The target is a C1q domain-containing protein from Dreissena polymorpha.

Target sequence: MPQVHFFARIREGQLRLSPGQDIILKTAEINEGQCYDVASGKFTVSVSGRYAFAFQYCVQANQNGYIDIVKQGTTLERSTFQTSNTGYQCMLMQTFTTAAISDQIWVRSAPDFSGSYLFDNMYTKLTSFSGVLMLL

Starting antibody Fv, with heavy (HC) and light (LC) chains each numbered sequentially: VH: QVQLVQSGAEVKKPGSSVKVSCKASGGSFSNFPLSWVRQAPGQGLEWMGGIFPIFGIINYAQKFQGRVTITADESTSTAYMELSSLRSEDTAVYYCARLGDEIGGGAAMAVWGQGTMVTVSS VL: QSVLTQPPSVSGAPGQRVTISCTGGNSNSELSNDVHWYQQLPGAAPKLLIYGNDFRPSGVPDRFSGSQSGTSASLAITGLQADDEADYYCQSVDYDKEIAFFGGGTQLTVL

In silico complex, binder last:
């Protein structure tokens, strides 16, 4: 079984995203198969198969999160999250897809909404994107 | 609406220790980071360290590493800062400060205690 | 070493605009996207004035504003009032070392 697995984070207290803006996870804690590019924020499929992808994010009070996981620019999954609470709240998105060699998968602020404001702090690691090859 | 109430002023001798308490009321204690900041007379603000109680994460400024101990008691919603081996330069007002319920962005300190004057005199 | 440099003092007349700079960064010379500003009136605890570069908490008037470019952040105060006479501090975070640090402070005098 080929080893294709990535886990990437970004450490910013306030990550402000315009509609359609790609989210670049600047640190790859796991990058088996070297398929996640920290400069572009895109995972490039090197082995055709069935993949699982996940994106965790948090939003502080009075802010919004509108997030897509995309393959080749087409939305695989969209979350919409508006909070009026105090503090912050977190969302985990998960999706599964069959992907072919050279397909690219990434995360973005959904283009159909007003933008997203993601939250972290210096004590936590709240924003992450991951993927794993499940089956050939 | 969280409020932070600190313990009273203290006078200490050089070489001793001081432990300042910071009790939170009117809001969640464990889910928000809390910092300790001091200010010597006529001087600026100096971050000493902080704690995120629910995760048990504690960070210290390099200057205070080895002399400061920050703890929290979730059952009483109280944080503590203990500074050891006191010197006259440690004479300062010591503040606790926390994120407000409305506010985020890293380590923003929206809610402040009233301050605790610690005087170190020979 | 994480360092933020502020001018020691600034002054302005009532009704004027002043700016207070905050330059520097963490041990890698990086200034995070979340610079915070505090006002400290004489004899009082600090008060959060601006967070995350340019967000205002409830109750802070819009004549206070913040901005950041590169390793420099700025607090602007328009329509100066006598009650604005205070010390002002910027604060940032070193995310690699997981610590916060303040600038040296700026004393604002309203003439």
């Amino acid at each position: 079984m080929p080893q294709v697995h990535f886990f990437a984070r970004i450490r910013e207290g306030q990550l402000r995203l315009s509609p359609g803006q790609d989210i670049i996870l600047k640190t790859a804690e796991i990058n088996e198969g070297q398929c996640y590019d920290v400069a572009s924020g895109k995972f490039t499929v090197s082995v055709s198969g069935r993949y699982a992808f996940a994106f965790q994010y948090c939003v502080q009070a009075n802010q919004n999160g509108y997030i897509d996981i995309v393959k080749q620019g087409t939305t695989l999954e969209r979350s919409t999250f508006q909070t009026s609470n105090t503090g912050y709240q977190c969302m985990l998105m998960q999706t599964f897809t069959t992907a072919a060699i050279s397909d690219q998968i990434w995360v973005r602020s959904a283009p159909d909404f007003s933008g997203s404001y993601l939250f972290d702090n210096m004590y936590t690691k709240l924003t992450s994107f991951s993927g794993v090859l499940m089956l050939l | 609406q969280v409020q932070l109430v600190q313990s009273g002023a203290e006078v200490k001798k050089p070489g001793s220790s001081v432990k300042v308490s910071c009790k939170a009321s009117g809001g969640s204690f464990s889910n928000f980071p809390l910092s300790w900041v001091r200010q010597a007379p006529g001087q600026g603000l100096e971050w000493m360290g902080g704690i995120f109680p629910i995760f048990g994460i504690i960070n210290y400024a390099q200057k205070f590493q080895g002399r400061v101990t920050i703890t929290a008691d979730e059952s009483t919603s109280t944080a503590y800062m203990e500074l050891s081996s006191l010197r006259s330069e440690d004479t300062a007002v010591y503040y606790c400060a926390r994120l407000g319920d409305e506010i985020g962005g890293g380590a923003a300190m929206a809610v402040w205690g009233q301050g605790t004057m610690v005087t170190v005199s020979s | 070493q994480s360092v933020l440099t502020q001018p020691p003092s600034v002054s302005g007349a009532p009704g004027q605009r002043v700016t207070i700079s905050c330059t520097g960064g963490n041990s890698n010379s990086e200034l995070s996207n979340d610079v915070h500003w505090y006002q400290q009136l004489p004899g009082a605890a600090p008060k959060l004035l601006i967070y995350g570069n340019d967000f205002r908490p409830s109750g802070v008037p819009d004549r206070f504003s913040g901005s950041q470019s590169g390793t420099s952040a700025s607090l602007a105060i328009t329509g100066l009032q006598a009650d604005d006479e205070a010390d002002y501090y910027c604060q940032s975070v070193d995310y690699d070392k997981e610590i916060a640090f303040f600038g040296g402070g700026t004393q604002l005098t309203v003439l």

All structures and binding outcomes here are computed predictions, not measurements.

Trial 1 puts tyrosine in place of HC Phe52, which rests against target Tyr123, and lysine in place of LC Glu98, which forms a salt bridge with target Arg11. Carrying these swaps, the binder is predicted to attach less firmly than the starting design, which stays. No reliable pose emerges. Lysine may repel the arginine, or the added hydroxyl may fit poorly.

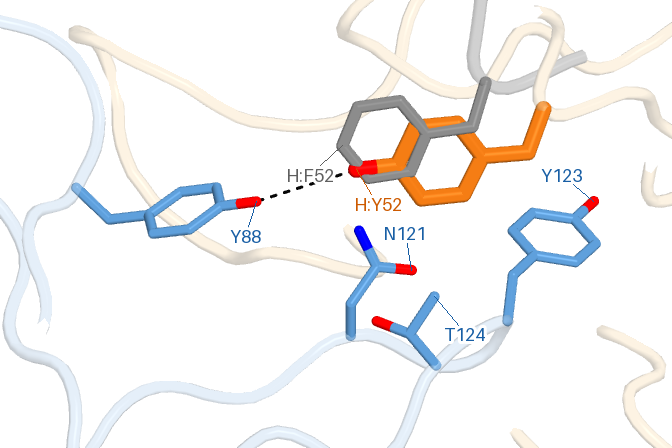
Tyrosine in place of HC Phe52 near target Tyr123 and Thr124, with the old side chain gray, the new one orange and target residues blue. Dashes in these pictures mark polar contacts in a single prediction; only those that persist from model to model count as bonds in the text.

Trial 2 puts isoleucine in place of HC Pro33, glutamine in place of HC Gly105 and proline in place of HC Ala107. The original proline lies against target Tyr123 and the alanine against Met122, while the glycine grazes several target residues, including Gln14 and Phe119. The predicted result is a large loss of affinity. The model cannot place this variant with confidence, perhaps because replacing a glycine and adding a proline restrict the CDR-H3 backbone.

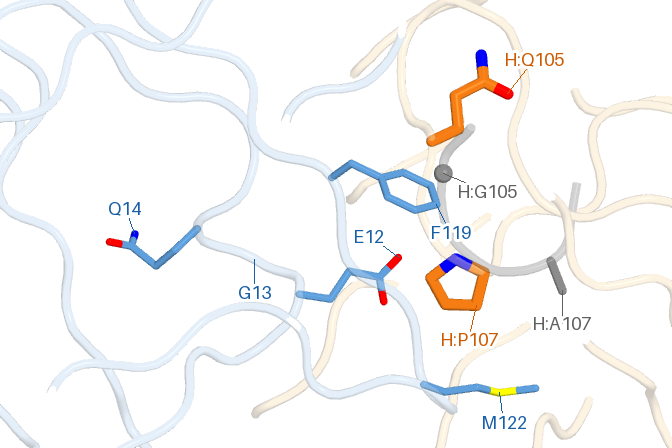
Glutamine in place of HC Gly105 and proline in place of HC Ala107, with target Gln14, Phe119 and Met122.

Trial 3 puts tyrosine in place of both HC Gly106 and LC Val93, and isoleucine in place of LC Tyr95. The glycine shares a backbone hydrogen bond with target Asp120, and the valine touches target Met122. LC Tyr95 covers target Arg11, Glu12, Asn121 and Met122 and hydrogen-bonds to the Gly13 backbone. Computed binding is greatly weakened relative to the start. The pose is uncertain, but two new rings may crowd the site while a broad aromatic contact is lost.

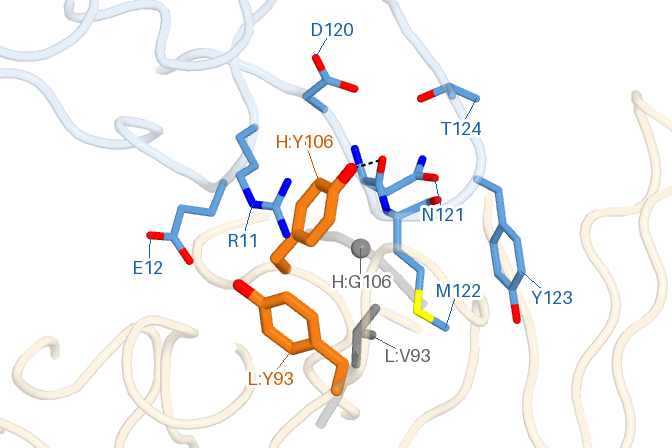
Tyrosine in place of HC Gly106 and LC Val93, with target Asp120, Asn121 and Met122.

Trial 4 puts glutamate in place of HC Leu99, which has no steady contact, isoleucine in place of HC Gly106, the partner of target Asp120, and asparagine in place of LC Asp34, which meets target Gly13. With these swaps the binder is expected to attach more firmly, and it becomes the best design so far. The isoleucine gives up the backbone bond and lies against target Phe119, the asparagine adds target Gln14, and the glutamate brushes target Tyr123. LC Tyr95 loses its hydrogen bond. Covering an aromatic ring with a nonpolar side chain plausibly helps, though no swap is isolated.

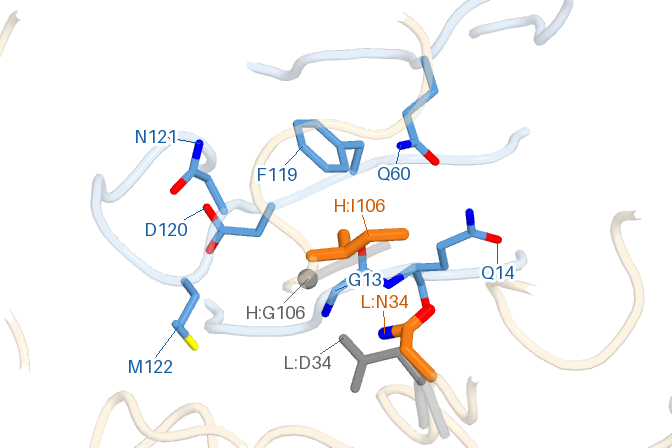
Isoleucine in place of HC Gly106 and asparagine in place of LC Asp34, with target Gly13, Gln14 and Phe119.

Trial 5 puts glutamine in place of HC Glu102, which skims target Gln60, Ala61 and Gly87, and alanine in place of LC Ser32, which skims target Glu12 and Gly13. Predicted affinity is about level, so the trial 4 design stays. The glutamine keeps the same faint contacts and the alanine holds none steadily, suggesting that neither original side chain contributes much.

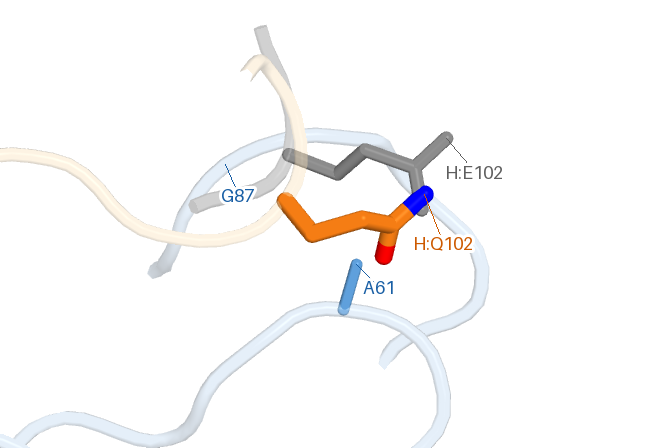
Glutamine in place of HC Glu102, with target Ala61 and Gly87.

Trial 6 puts tyrosine in place of HC Phe55, which touches target Thr124, phenylalanine in place of LC Tyr95, which spans two target loops, and leucine in place of LC Glu98, the partner of target Arg11. Modelled binding is much weaker than in the best design so far. The phenylalanine keeps the old ring's contacts, but the new tyrosine leaves the target and the leucine trades the salt bridge for target Met122, which HC Ala107 releases. The lost contacts probably share the blame.

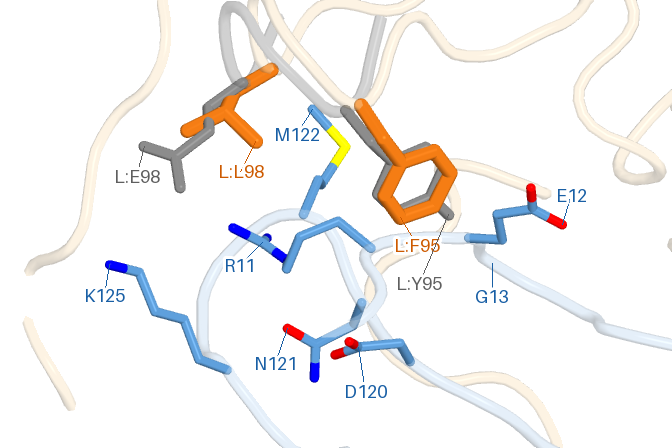
Phenylalanine in place of LC Tyr95 and leucine in place of LC Glu98, with target Arg11, Glu12 and Met122.

Trial 7 puts arginine in place of HC Glu99, at the edge of target Tyr123, and isoleucine in place of LC Leu31, which has no stable target contact. This binder is predicted to attach far less firmly. It has no dependable pose, and the old contacts do not explain the loss, though the charge reversal could disturb CDR-H3.

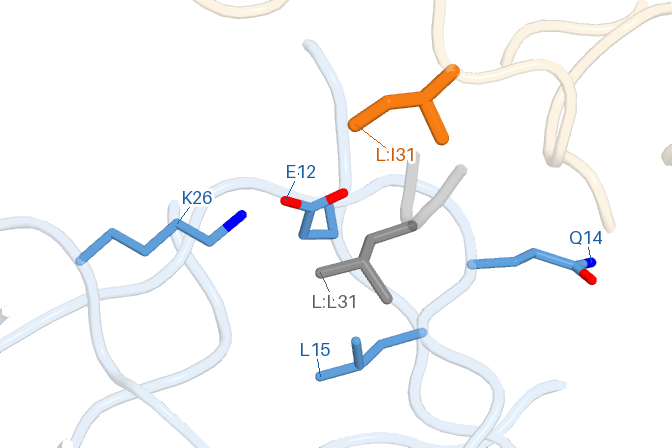
Isoleucine in place of LC Leu31, laid onto the earlier design's pose, with target Glu12, Gln14 and Lys26.

Trial 8 puts proline in place of HC Glu99, beside target Tyr123, and asparagine in place of LC Tyr95, which covers target Arg11 to Gly13, Asn121 and Met122. Predicted affinity falls sharply. No pose is trustworthy, but a small amide probably cannot cover what the ring did, and proline may distort the base of CDR-H3.

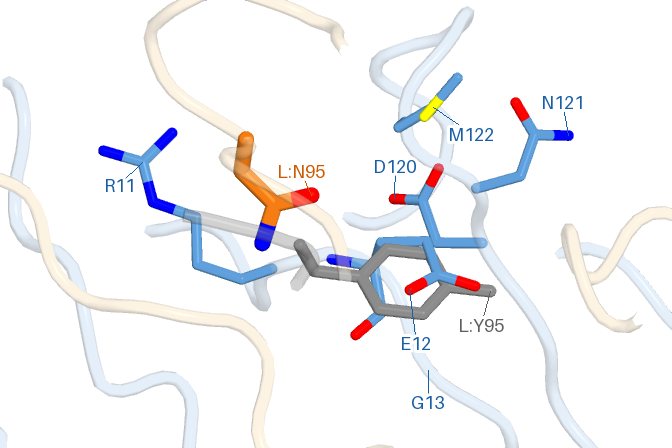
Asparagine in place of LC Tyr95, with target Arg11, Glu12, Asn121 and Met122.

Trial 9 puts tyrosine in place of HC Phe52 and arginine in place of HC Ile106, which sit against target Tyr123 and Phe119 respectively. Computed binding is greatly weakened relative to the best design so far. The pose is again unresolved. A charge may suit the phenylalanine surface poorly, and the tyrosine, shared with trial 1, is also suspect.

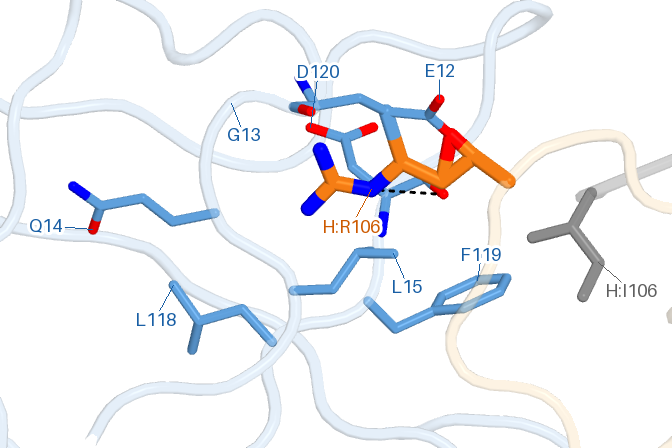
Arginine in place of HC Ile106, with target Gln14, Phe119 and Asp120.

Trial 10 puts glutamate in place of HC Asp101, now only grazing target Gly87, tryptophan in place of HC Ile106, on target Phe119, and phenylalanine in place of the loop-spanning LC Tyr95. The binder is expected to attach less firmly. The glutamate still just grazes, and the phenylalanine keeps its contacts and adds a backbone hydrogen bond to target Arg11. The tryptophan meets target Gln14 instead of Phe119, and HC Ala107 loses target Met122, so the indole may be too bulky.

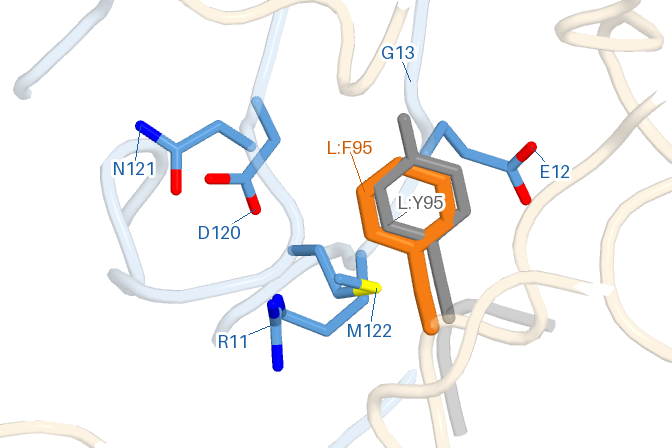
Phenylalanine in place of LC Tyr95, with target Arg11, Gly13 and Met122.

Trial 11 puts tyrosine in place of HC Glu99, near target Tyr123, and leucine in place of LC Tyr95, across the target's Arg11 and Met122 loops. The prediction is a loss of affinity. The pose shifts: the tyrosine brushes target Asn121, and the leucine retains only target Arg11 and Glu12. HC Ile103 gains target Ala61 and Gly87, while HC Ala107 leaves target Met122 and takes over Phe119 from HC Ile106. Leucine seems unable to bridge both loops.

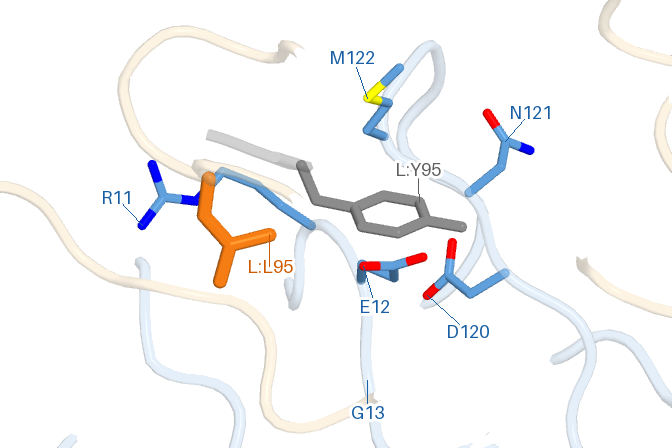
Leucine in place of LC Tyr95, with target Arg11, Glu12 and Met122.

Trial 12 puts glutamate in place of HC Asp101, faintly touching target Gly87, and aspartate in place of HC Ala107, against target Met122. Modelled binding improves on the trial 4 design, and both swaps are kept. The glutamate makes a backbone-to-backbone hydrogen bond with target Gly87. The aspartate contacts target Asn121 and Met122 and hydrogen-bonds to the latter's backbone, while the LC gains bonds to target Gly13 and Gln14. A short acceptor likely suits that backbone, although either swap could drive the gain.

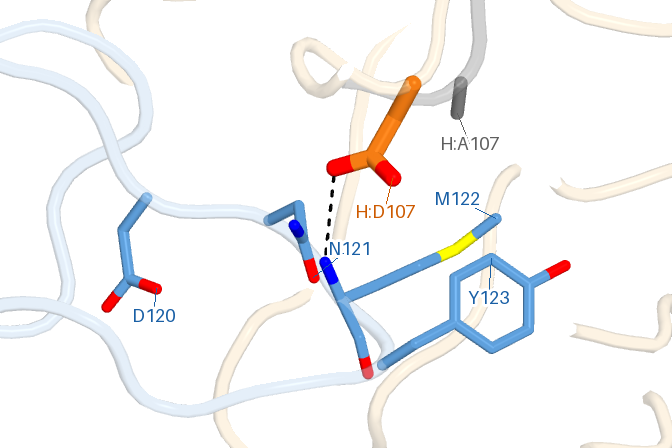
Aspartate in place of HC Ala107, with target Asn121 and Met122.

Trial 13 puts isoleucine in place of LC Ser29, which lacks steady contact, and arginine in place of LC Ile99, which just reaches target Met122. Carrying both, the binder is predicted to attach more firmly and becomes the best design so far. Neither residue gains contacts, so the effect is probably indirect, through loop shape. LC Leu31 now meets target Arg11, and LC Asp96 takes over the salt bridge from LC Glu98. The LC Ser32 backbone bonds to target Gly13 as LC Tyr95 loses its own bond there.

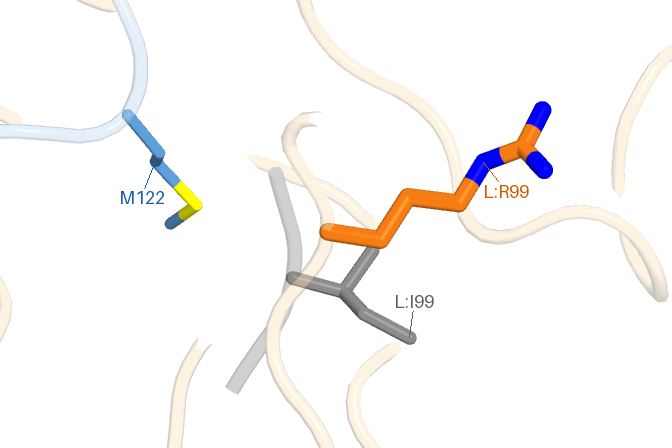
Arginine in place of LC Ile99, with target Met122.

Trial 14 puts glutamine in place of HC Gly104, whose backbone bonds to target Gln60, and alanine in place of HC Asp107, which holds target Asn121 and Met122. Predicted affinity drops steeply. The glutamine's backbone bonds to target Asn121 instead, the alanine scarcely reaches target Met122, and LC Gly52 and LC Phe55 lose target Arg16. Earlier designs tolerate this alanine, so a displaced CDR-H3 may compound the loss of the aspartate's bond.

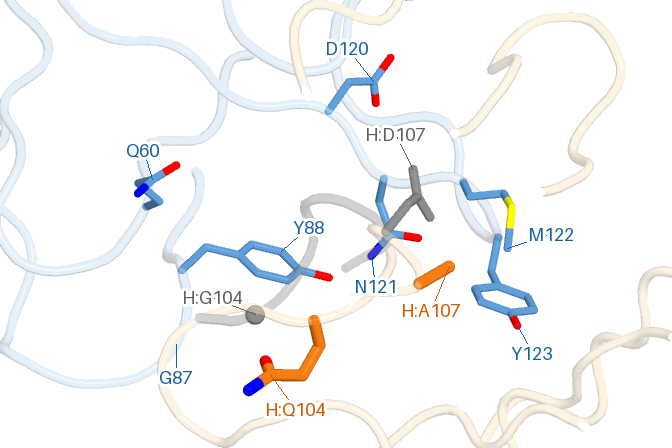
Glutamine in place of HC Gly104 and alanine in place of HC Asp107, with target Gln60, Asn121 and Met122.

The best design overall carries the swaps of trials 4, 12 and 13 and is predicted, in a confident pose, to bind far better than the start: VH: QVQLVQSGAEVKKPGSSVKVSCKASGGSFSNFPLSWVRQAPGQGLEWMGGIFPIFGIINYAQKFQGRVTITADESTSTAYMELSSLRSEDTAVYYCAREGEEIGGIDAMAVWGQGTMVTVSS VL: QSVLTQPPSVSGAPGQRVTISCTGGNSNIELSNNVHWYQQLPGAAPKLLIYGNDFRPSGVPDRFSGSQSGTSASLAITGLQADDEADYYCQSVDYDKERAFFGGGTQLTVL

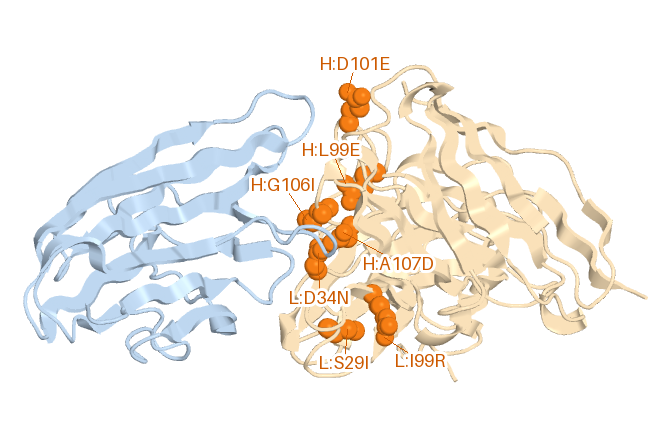
The final complex, with the target pale blue, the binder pale orange and side chains that differ from the start as orange spheres.

The predictions favor a largely nonpolar cradle for target Met122, Tyr123 and Thr124, built from HC Pro33, Trp47, Phe52, Phe55 and Ile57 with LC Val93. In CDR-H3 they favor a medium hydrophobic side chain at HC 106 for target Phe119, a short acceptor at HC 107, and backbone bonds from HC 101 and HC 104 to target Gly87 and Gln60. On the LC they favor tyrosine at 95 to bridge two target loops, and acidic residues at 54, 96 and 98 facing target Arg16, Arg11 and Lys125 respectively.

Because every swap comes in a group, the cautions are tentative. The predictions disfavor replacing HC Gly104 or Gly105, adding proline to CDR-H3, adding hydroxyls to HC Phe52 or Phe55, placing a large ring or positive charge at HC 106, shrinking LC Tyr95, and removing the acid at LC 98.